Nanobody recognition of a cupin surface

A surface rich in carboxylates is costly to cover, because charged groups that lose their water need new partners. The site on this cupin type-2 domain-containing protein posed that problem, with acidic loops lying beside two isoleucines and an arginine. All structures and outcomes described here were predicted by computation, and none was measured in an experiment.

Target sequence: MAETRDQGPKPFVVDIEKETLDNETFRTALWTGEQFQVTVMSIPVGGDVGHEVHTKEDQFLRLESGRGRVEMGPSKDEVTFTEEVSADWAVIVPKGTWHNIINIGDEPMKLYSIYAPPHHAHGTVHQTQADDVD

Starting nanobody: QLQLQESGPGLVKPSETLSLTCTVSGGSISSIPGFWSWIRQPPGKGLEWIGHIFGDGIAIYNPSLKNRVTISVDTSKNQFSLKLSSVTAADTAVYYCARLFGAGYFEESRGQGTLVTVSS

Predicted structure:
Amino acid sequence: MAETRDQGPKPFVVDIEKETLDNETFRTALWTGEQFQVTVMSIPVGGDVGHEVHTKEDQFLRLESGRGRVEMGPSKDEVTFTEEVSADWAVIVPKGTWHNIINIGDEPMKLYSIYAPPHHAHGTVHQTQADDVD
Amino acid sequence: QLQLQESGPGLVKPSETLSLTCTVSGGSISSIPGFWSWIRQPPGKGLEWIGHIFGDGIAIYNPSLKNRVTISVDTSKNQFSLKLSSVTAADTAVYYCARLFGAGYFEESRGQGTLVTVSS
């Protein structure tokens, strides 16, 4: 990769709604700094963000379009929190919380995410969910 | 321990509806989290997901099949079912029911599979 879309750690101003809606990758890092990382995601019909837990990071996600099912809980096999979400809804995941966001709509679900601290390598691009090896 | 078992006819005539049921034991569909899933493997091909249903009845489907597929859940019987309408020879496959943790992974519990042949 001769050039990356990730503009961190430089000062950066972006139309985050446009970047999120136009994104066609499963995940693209837009800005990685020392304290947080901004990514954009597109989740295909029938897809999900992934059932996972982050032991070091809090995560903020915001939907720009689509319909999602949020699941959260204290362990892999225990869901204690569910919610349906849509455009303009935020999902806040404390570190140590098992979670997933599942596309339950009939169009791609578009969202952006902030990890604090950064979770993926600077300049990360995952074309599909299978490319997510973190 | 969670176990899943497929049941239903192994032979279906073209243009008719394929109907399968998955019986779940060792855990409750309404209580434990999961993508309660139908997957198939046509002869000589890889696995293809058909759709998922959650314990509360929300279902999501593979876009290529969406117009022909219905998945339903009966929590009182601890079962979930597949109906695939207007079948052709291309729908001949081994059909599996499974519990998955995510849309992209088939590493959880699944049944033994049942061959459904579409033939005159």

Residues are numbered sequentially along each chain, not by an antibody scheme. Initially, the binder's Phe35, Phe54, Ile58 and Ile60 covered the patch around target Ile102 and Ile104, while its Asp56 and Arg99 formed salt bridges with target Arg69 and Asp77. Each mutant was made from, and compared with, the incumbent, the best design so far.

G104Q/E108L, in CDR3, ranked lower than the starting design. Gly104 had only grazed target Gln129, and Glu108 had no stable partner. The mutant could not be placed reliably on the target, and these sparse contacts did not explain why.

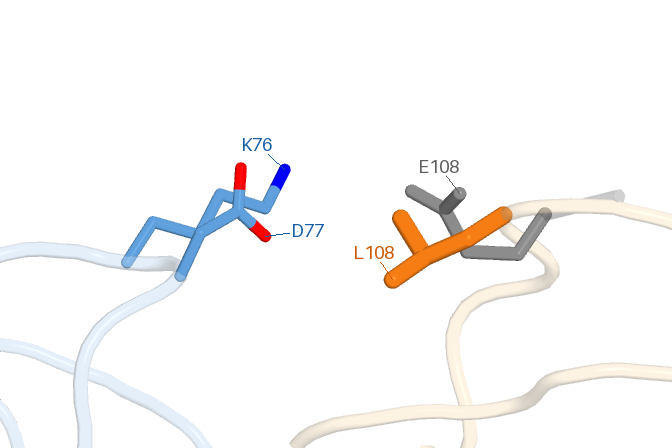
E108L overlaid on the earlier pose near target Lys76 and Asp77, with the old side chain gray, the new one orange and target residues blue. Here and below, any dashes link polar atoms that lie close in one sampled model; the text follows the consensus of the predictions, so the two can differ.

D56N, in CDR2, was expected to be a weaker binder. Asparagine kept roughly the shape of aspartate but lacked the charge that had paired with target Arg69. No dependable pose emerged, suggesting that the salt bridge mattered.

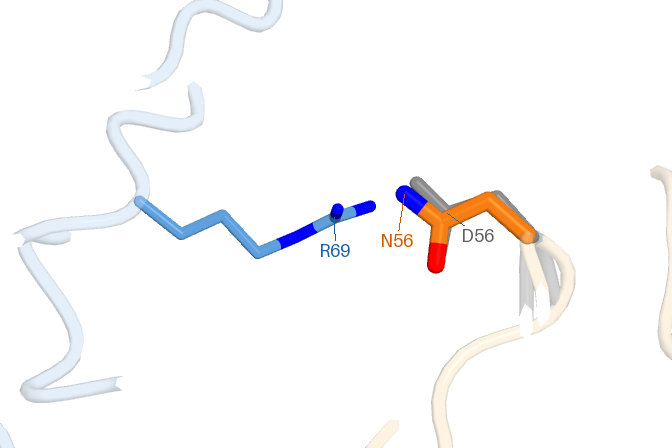
D56N overlaid on the earlier pose beside target Arg69.

F54Q/G102A ranked lower, and its placement was uncertain. Phe54 in CDR2 had rested against target Arg69 and Ile102, whereas Gly102 in CDR3 had only brushed target Asp48. Loss of aromatic packing was a plausible cause, although the substitutions were not separated.

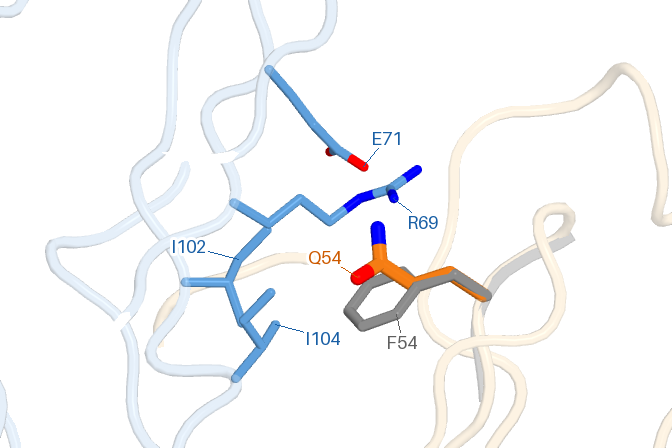
F54Q overlaid on the earlier pose among target Arg69, Glu71, Ile102 and Ile104.

Weaker binding was predicted for D56N/I58L, which found no convincing pose. Ile58 in CDR2 had lain against target Glu84 and Ile104. Leucine there failed to compensate for removing the charge opposite target Arg69.

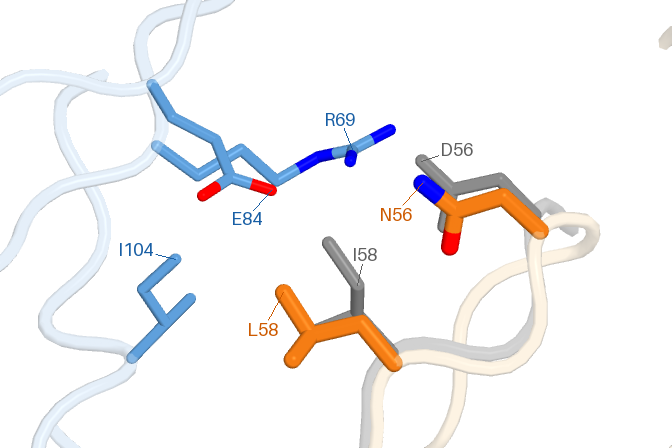
D56N/I58L overlaid on the earlier pose near target Arg69, Glu84 and Ile104.

F35I/I58H/F101N ranked below the incumbent and gave no reliable complex. It altered packing residues in all three CDRs, including the rings of Phe35, against target Asp48 and Ile102, and Phe101, against target His51 and Lys76. No single substitution could be blamed.

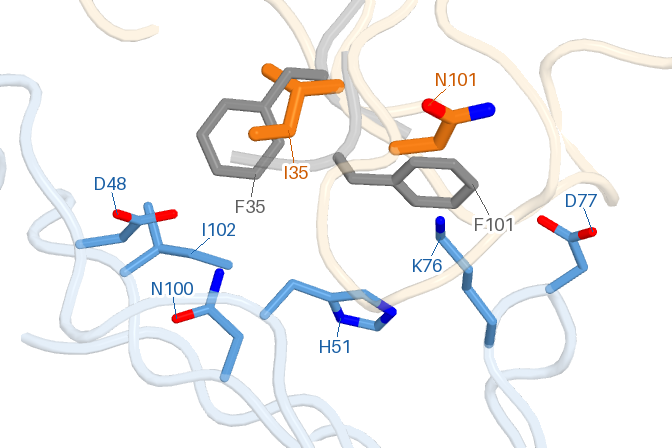
F35I/F101N overlaid on the earlier pose near target Asp48, His51, Lys76 and Ile102.

F35L, in CDR1, ranked higher and became the incumbent. Leucine kept the contact with target Ile102 and gave up that with Asp48. Meanwhile, binder His52 settled against target Gly46 and hydrogen-bonded to its backbone, and binder Phe54 reached target Ile104. The smaller side chain may have let CDR2 sit closer.

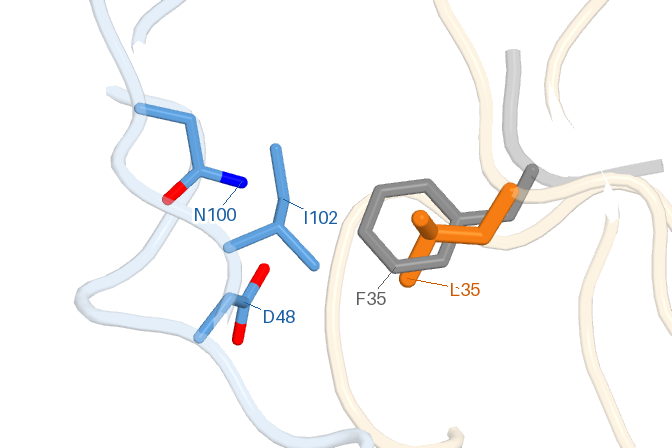
F35L beside target Asp48, Asn100 and Ile102.

L35Y was expected to be a far weaker binder. A bulky phenol replaced the leucine on target Ile102, and the pose became uncertain, perhaps because the ring disturbed the closer fit.

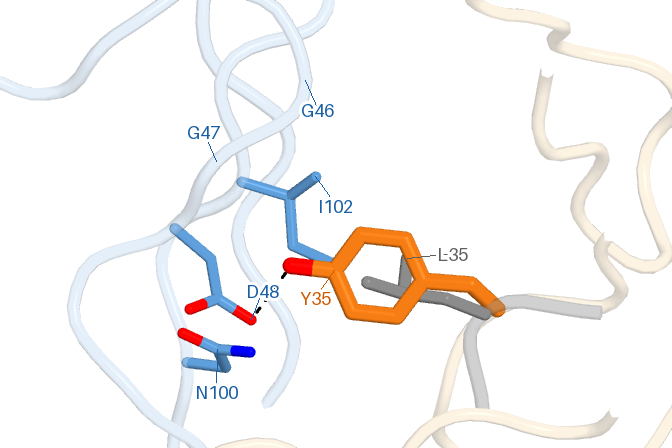
L35Y near target Gly46, Asp48, Asn100 and Ile102.

G55A/E107K/E108A ranked far lower and could not be positioned with confidence. None of these binder residues had touched the target consistently, so contacts offered no explanation. Loop shape or overall charge may have been involved.

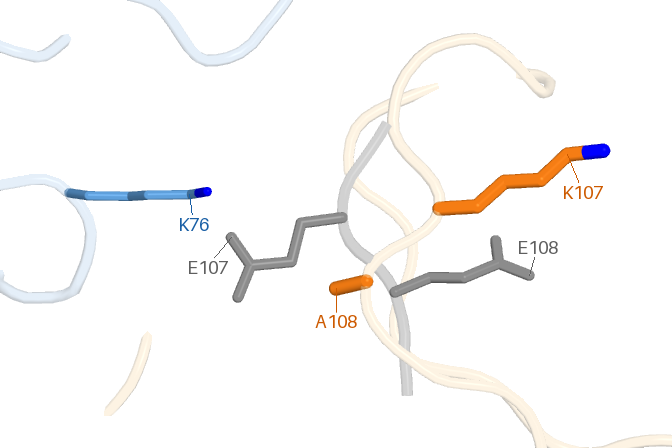
E107K/E108A shown with target Lys76.

P33L/G102S/A103M was expected to be a stronger binder and was carried forward. In CDR1, Leu33 retained proline's packing against target Asp77 and Val79, though not His51. In CDR3, glancing contacts gave way to hydrogen bonds, from Ser102 to target Asp48 and Gln129 and from the Met103 backbone to Asp48. These plausibly helped satisfy the acidic loop, but the gain belonged to the set.

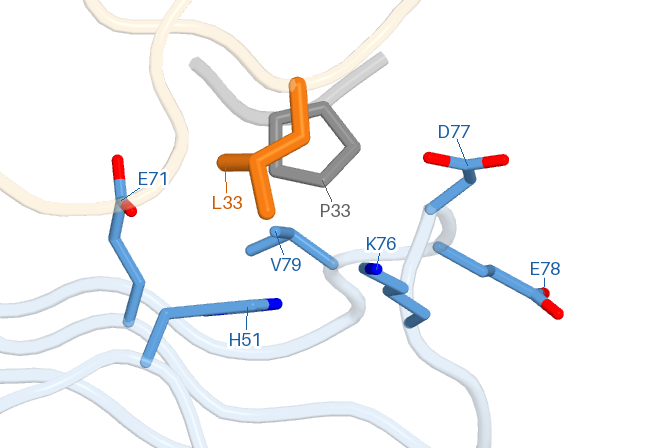
P33L near target His51, Asp77 and Val79.

L35Y, made in this new background, ranked lower. Tyrosine kept the packing on target Ile102 and hydrogen-bonded to Asp48. Binder Ile32 and Gly34 gained contacts with target Val79 and Glu71, while binder Phe101 lost target Lys76. The added contacts apparently did not repay the cost of accommodating the ring.

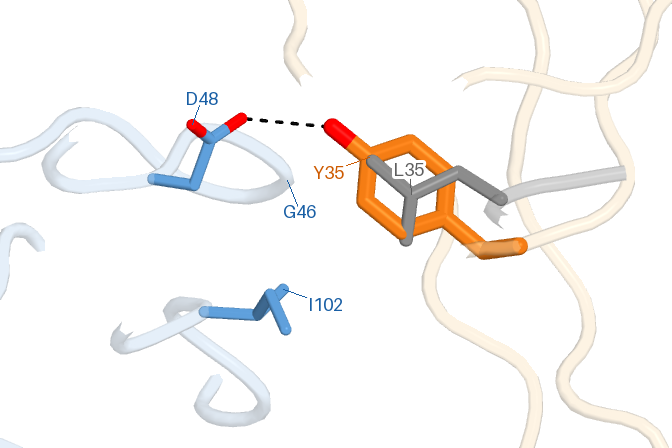
L35Y beside target Gly46, Asp48 and Ile102.

For M103S, the prediction was weaker binding. Serine kept the backbone bond to target Asp48 and added hydrogen bonds to Asp48 and Gln129. However, binder Ser102 and Gly104 both lost their bonds to Gln129, with Ser102 gaining one to the backbone of target His51. The new hydroxyl seemed to compete with its neighbors.

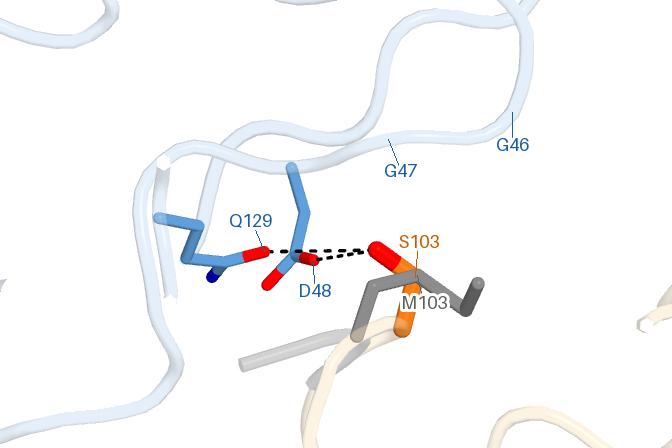
M103S near target Gly47, Asp48 and Gln129.

I58L/G104R ranked higher and replaced the incumbent. Ile58 had by then only skimmed target Arg69 and Glu84, whereas Leu58 lay against target Ile104. Binder Arg104 preserved glycine's backbone bond to target Gln129, packed along Gln129 and Asp132, and engaged Asp132 through both a salt bridge and a hydrogen bond to its backbone. Both substitutions suited their surroundings, and either could have contributed.

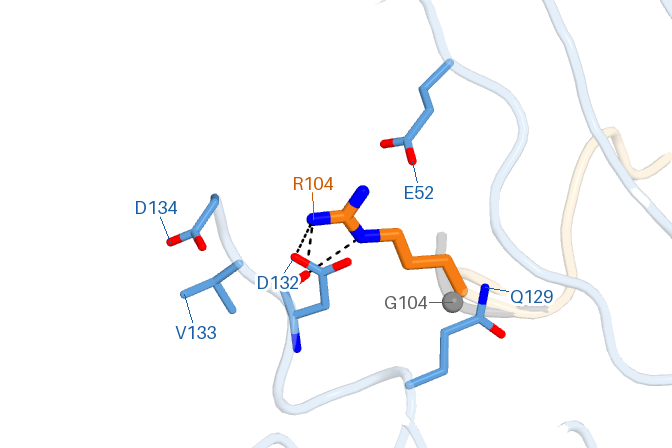
G104R among target Glu52, Gln129, Asp132 and Asp134.

L33Q/M103L/R104G ranked far lower. Gln33 added a hydrogen bond to target Glu71 and Leu103 met target Gly47, but glycine surrendered every contact with target Asp132. Binder Phe101 and Ser102 also lost target Asp77 and Gln129, respectively. Removing the arginine was a likely cause, though not an isolated one.

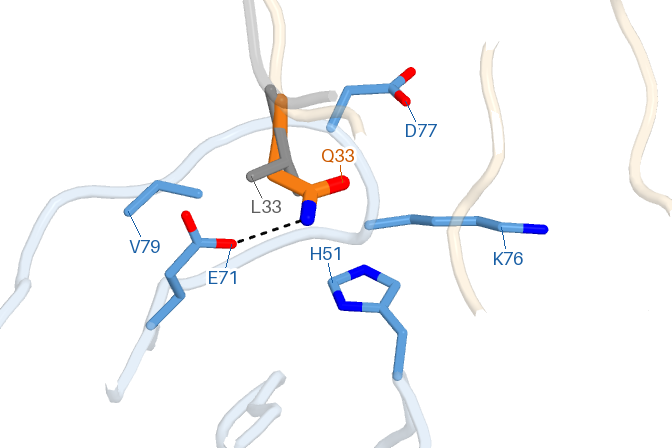
L33Q near target Glu71, Asp77 and Val79.

Much weaker binding was expected of S102G/M103A, which restored two starting residues. Ala103 kept the backbone bond to target Asp48, but Gly102 lost serine's bonds to target Asp48 and Gln129. Binder His52 and Phe101 also lost packing on target Gly46 and Asp77, suggesting that the serine and methionine together supported the wider interface.

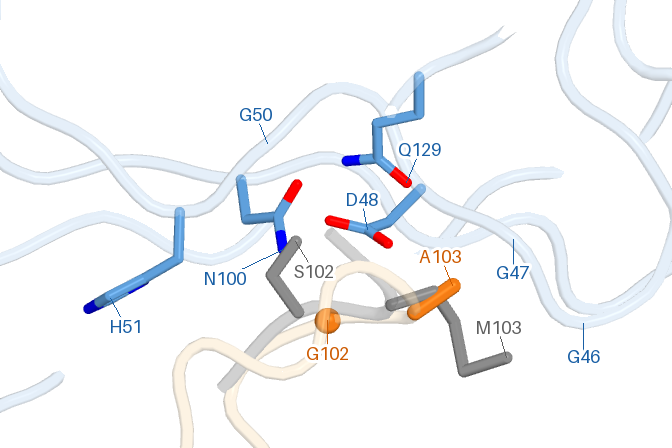
S102G/M103A near target Asp48, Asn100 and Gln129.

F54Y/L58F/R104N ranked far below the incumbent, with no trustworthy pose. It enlarged both CDR2 side chains over the target's isoleucine patch and removed the charge facing target Asp132. Crowding, the missing salt bridge or both could have been responsible.

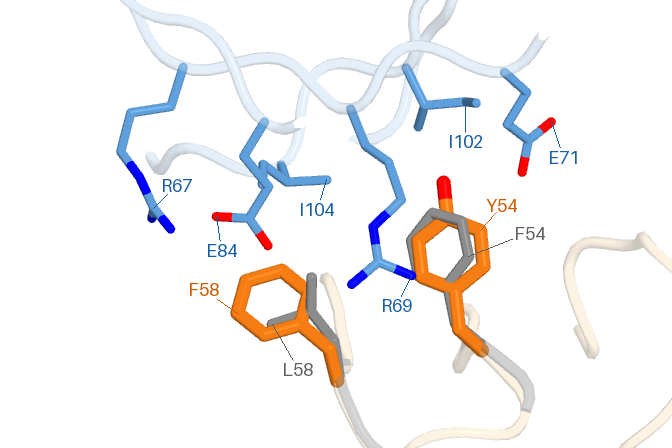
F54Y/L58F overlaid on the earlier pose near target Arg69, Glu84, Ile102 and Ile104.

I60H/R99Y was expected to be a far weaker binder, and its placement was unresolved. Ile60 in CDR2 had leaned on target Ile104, a nonpolar partner probably less suited to histidine. Arg99 in CDR3 had retained only a marginal contact with target Asp77, but its replacement may also have mattered.

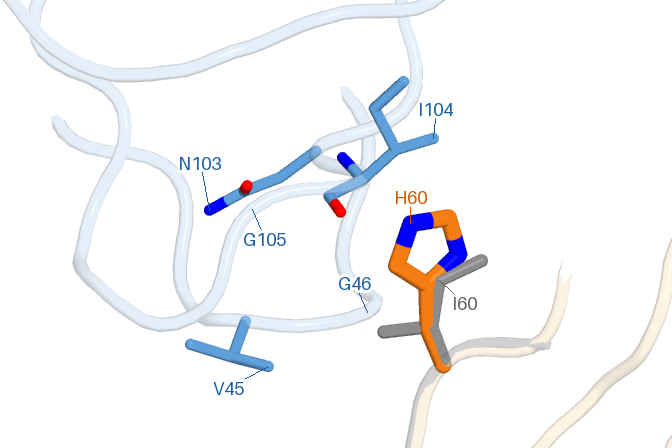
I60H overlaid on the earlier pose near target Val45, Gly46 and Ile104.

F101S/M103L ranked far lower. Ser101 hydrogen-bonded to target His51, and both positions kept their backbone bonds, but serine did not reach target Lys76 and Asp77 as the ring had. Binder Leu33 also lost Asp77, and Arg104 lost its backbone bond to target Gln129. The ring may have braced these contacts, although Leu103 could have shared the blame.

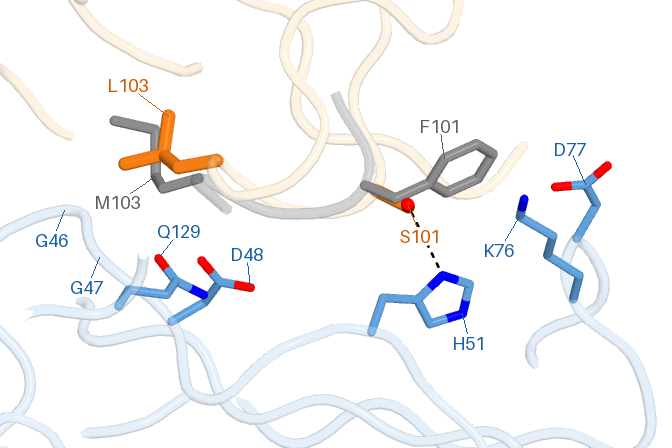
F101S/M103L near target Asp48, His51, Lys76 and Asp77.

The best design overall carried P33L/F35L/I58L/G102S/A103M/G104R. It ranked far higher than the starting nanobody, and its interface was predicted with confidence.

Final sequence: QLQLQESGPGLVKPSETLSLTCTVSGGSISSILGLWSWIRQPPGKGLEWIGHIFGDGLAIYNPSLKNRVTISVDTSKNQFSLKLSSVTAADTAVYYCARLFSMRYFEESRGQGTLVTVSS

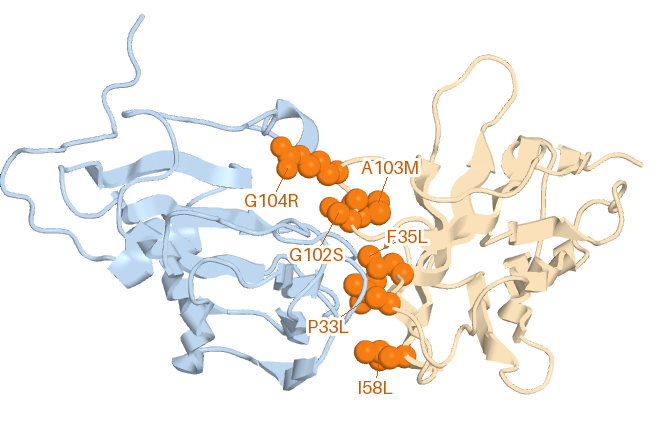
The final complex, with the target pale blue, the binder pale orange and side chains that differ from the start as orange spheres.

For this target, the predictions favored nonpolar cover for its Ile102 and Ile104, supplied by binder Leu35, Phe54, Leu58 and Ile60. Leucine at 35 was the only gain traced to a single substitution. Around that core, they favored complementary charges, with binder Asp56 facing target Arg69 and binder Arg104 facing target Asp132. The preferred designs also laid aromatic Phe101 and aliphatic Leu33 against the loop bearing target Asp77, and offered target Asp48 the small hydroxyl side chain of Ser102 and the backbone of Met103.

The predictions disfavored aromatic rings at binder position 35, a neutral amide at 56 and serine at 103. Less certainly, since the substitutions came in groups, they disfavored polar replacements at 54, 60 and 101 and the loss of Ser102 or Arg104. Extra hydrogen bonds brought no predicted advantage where established contacts were lost alongside them.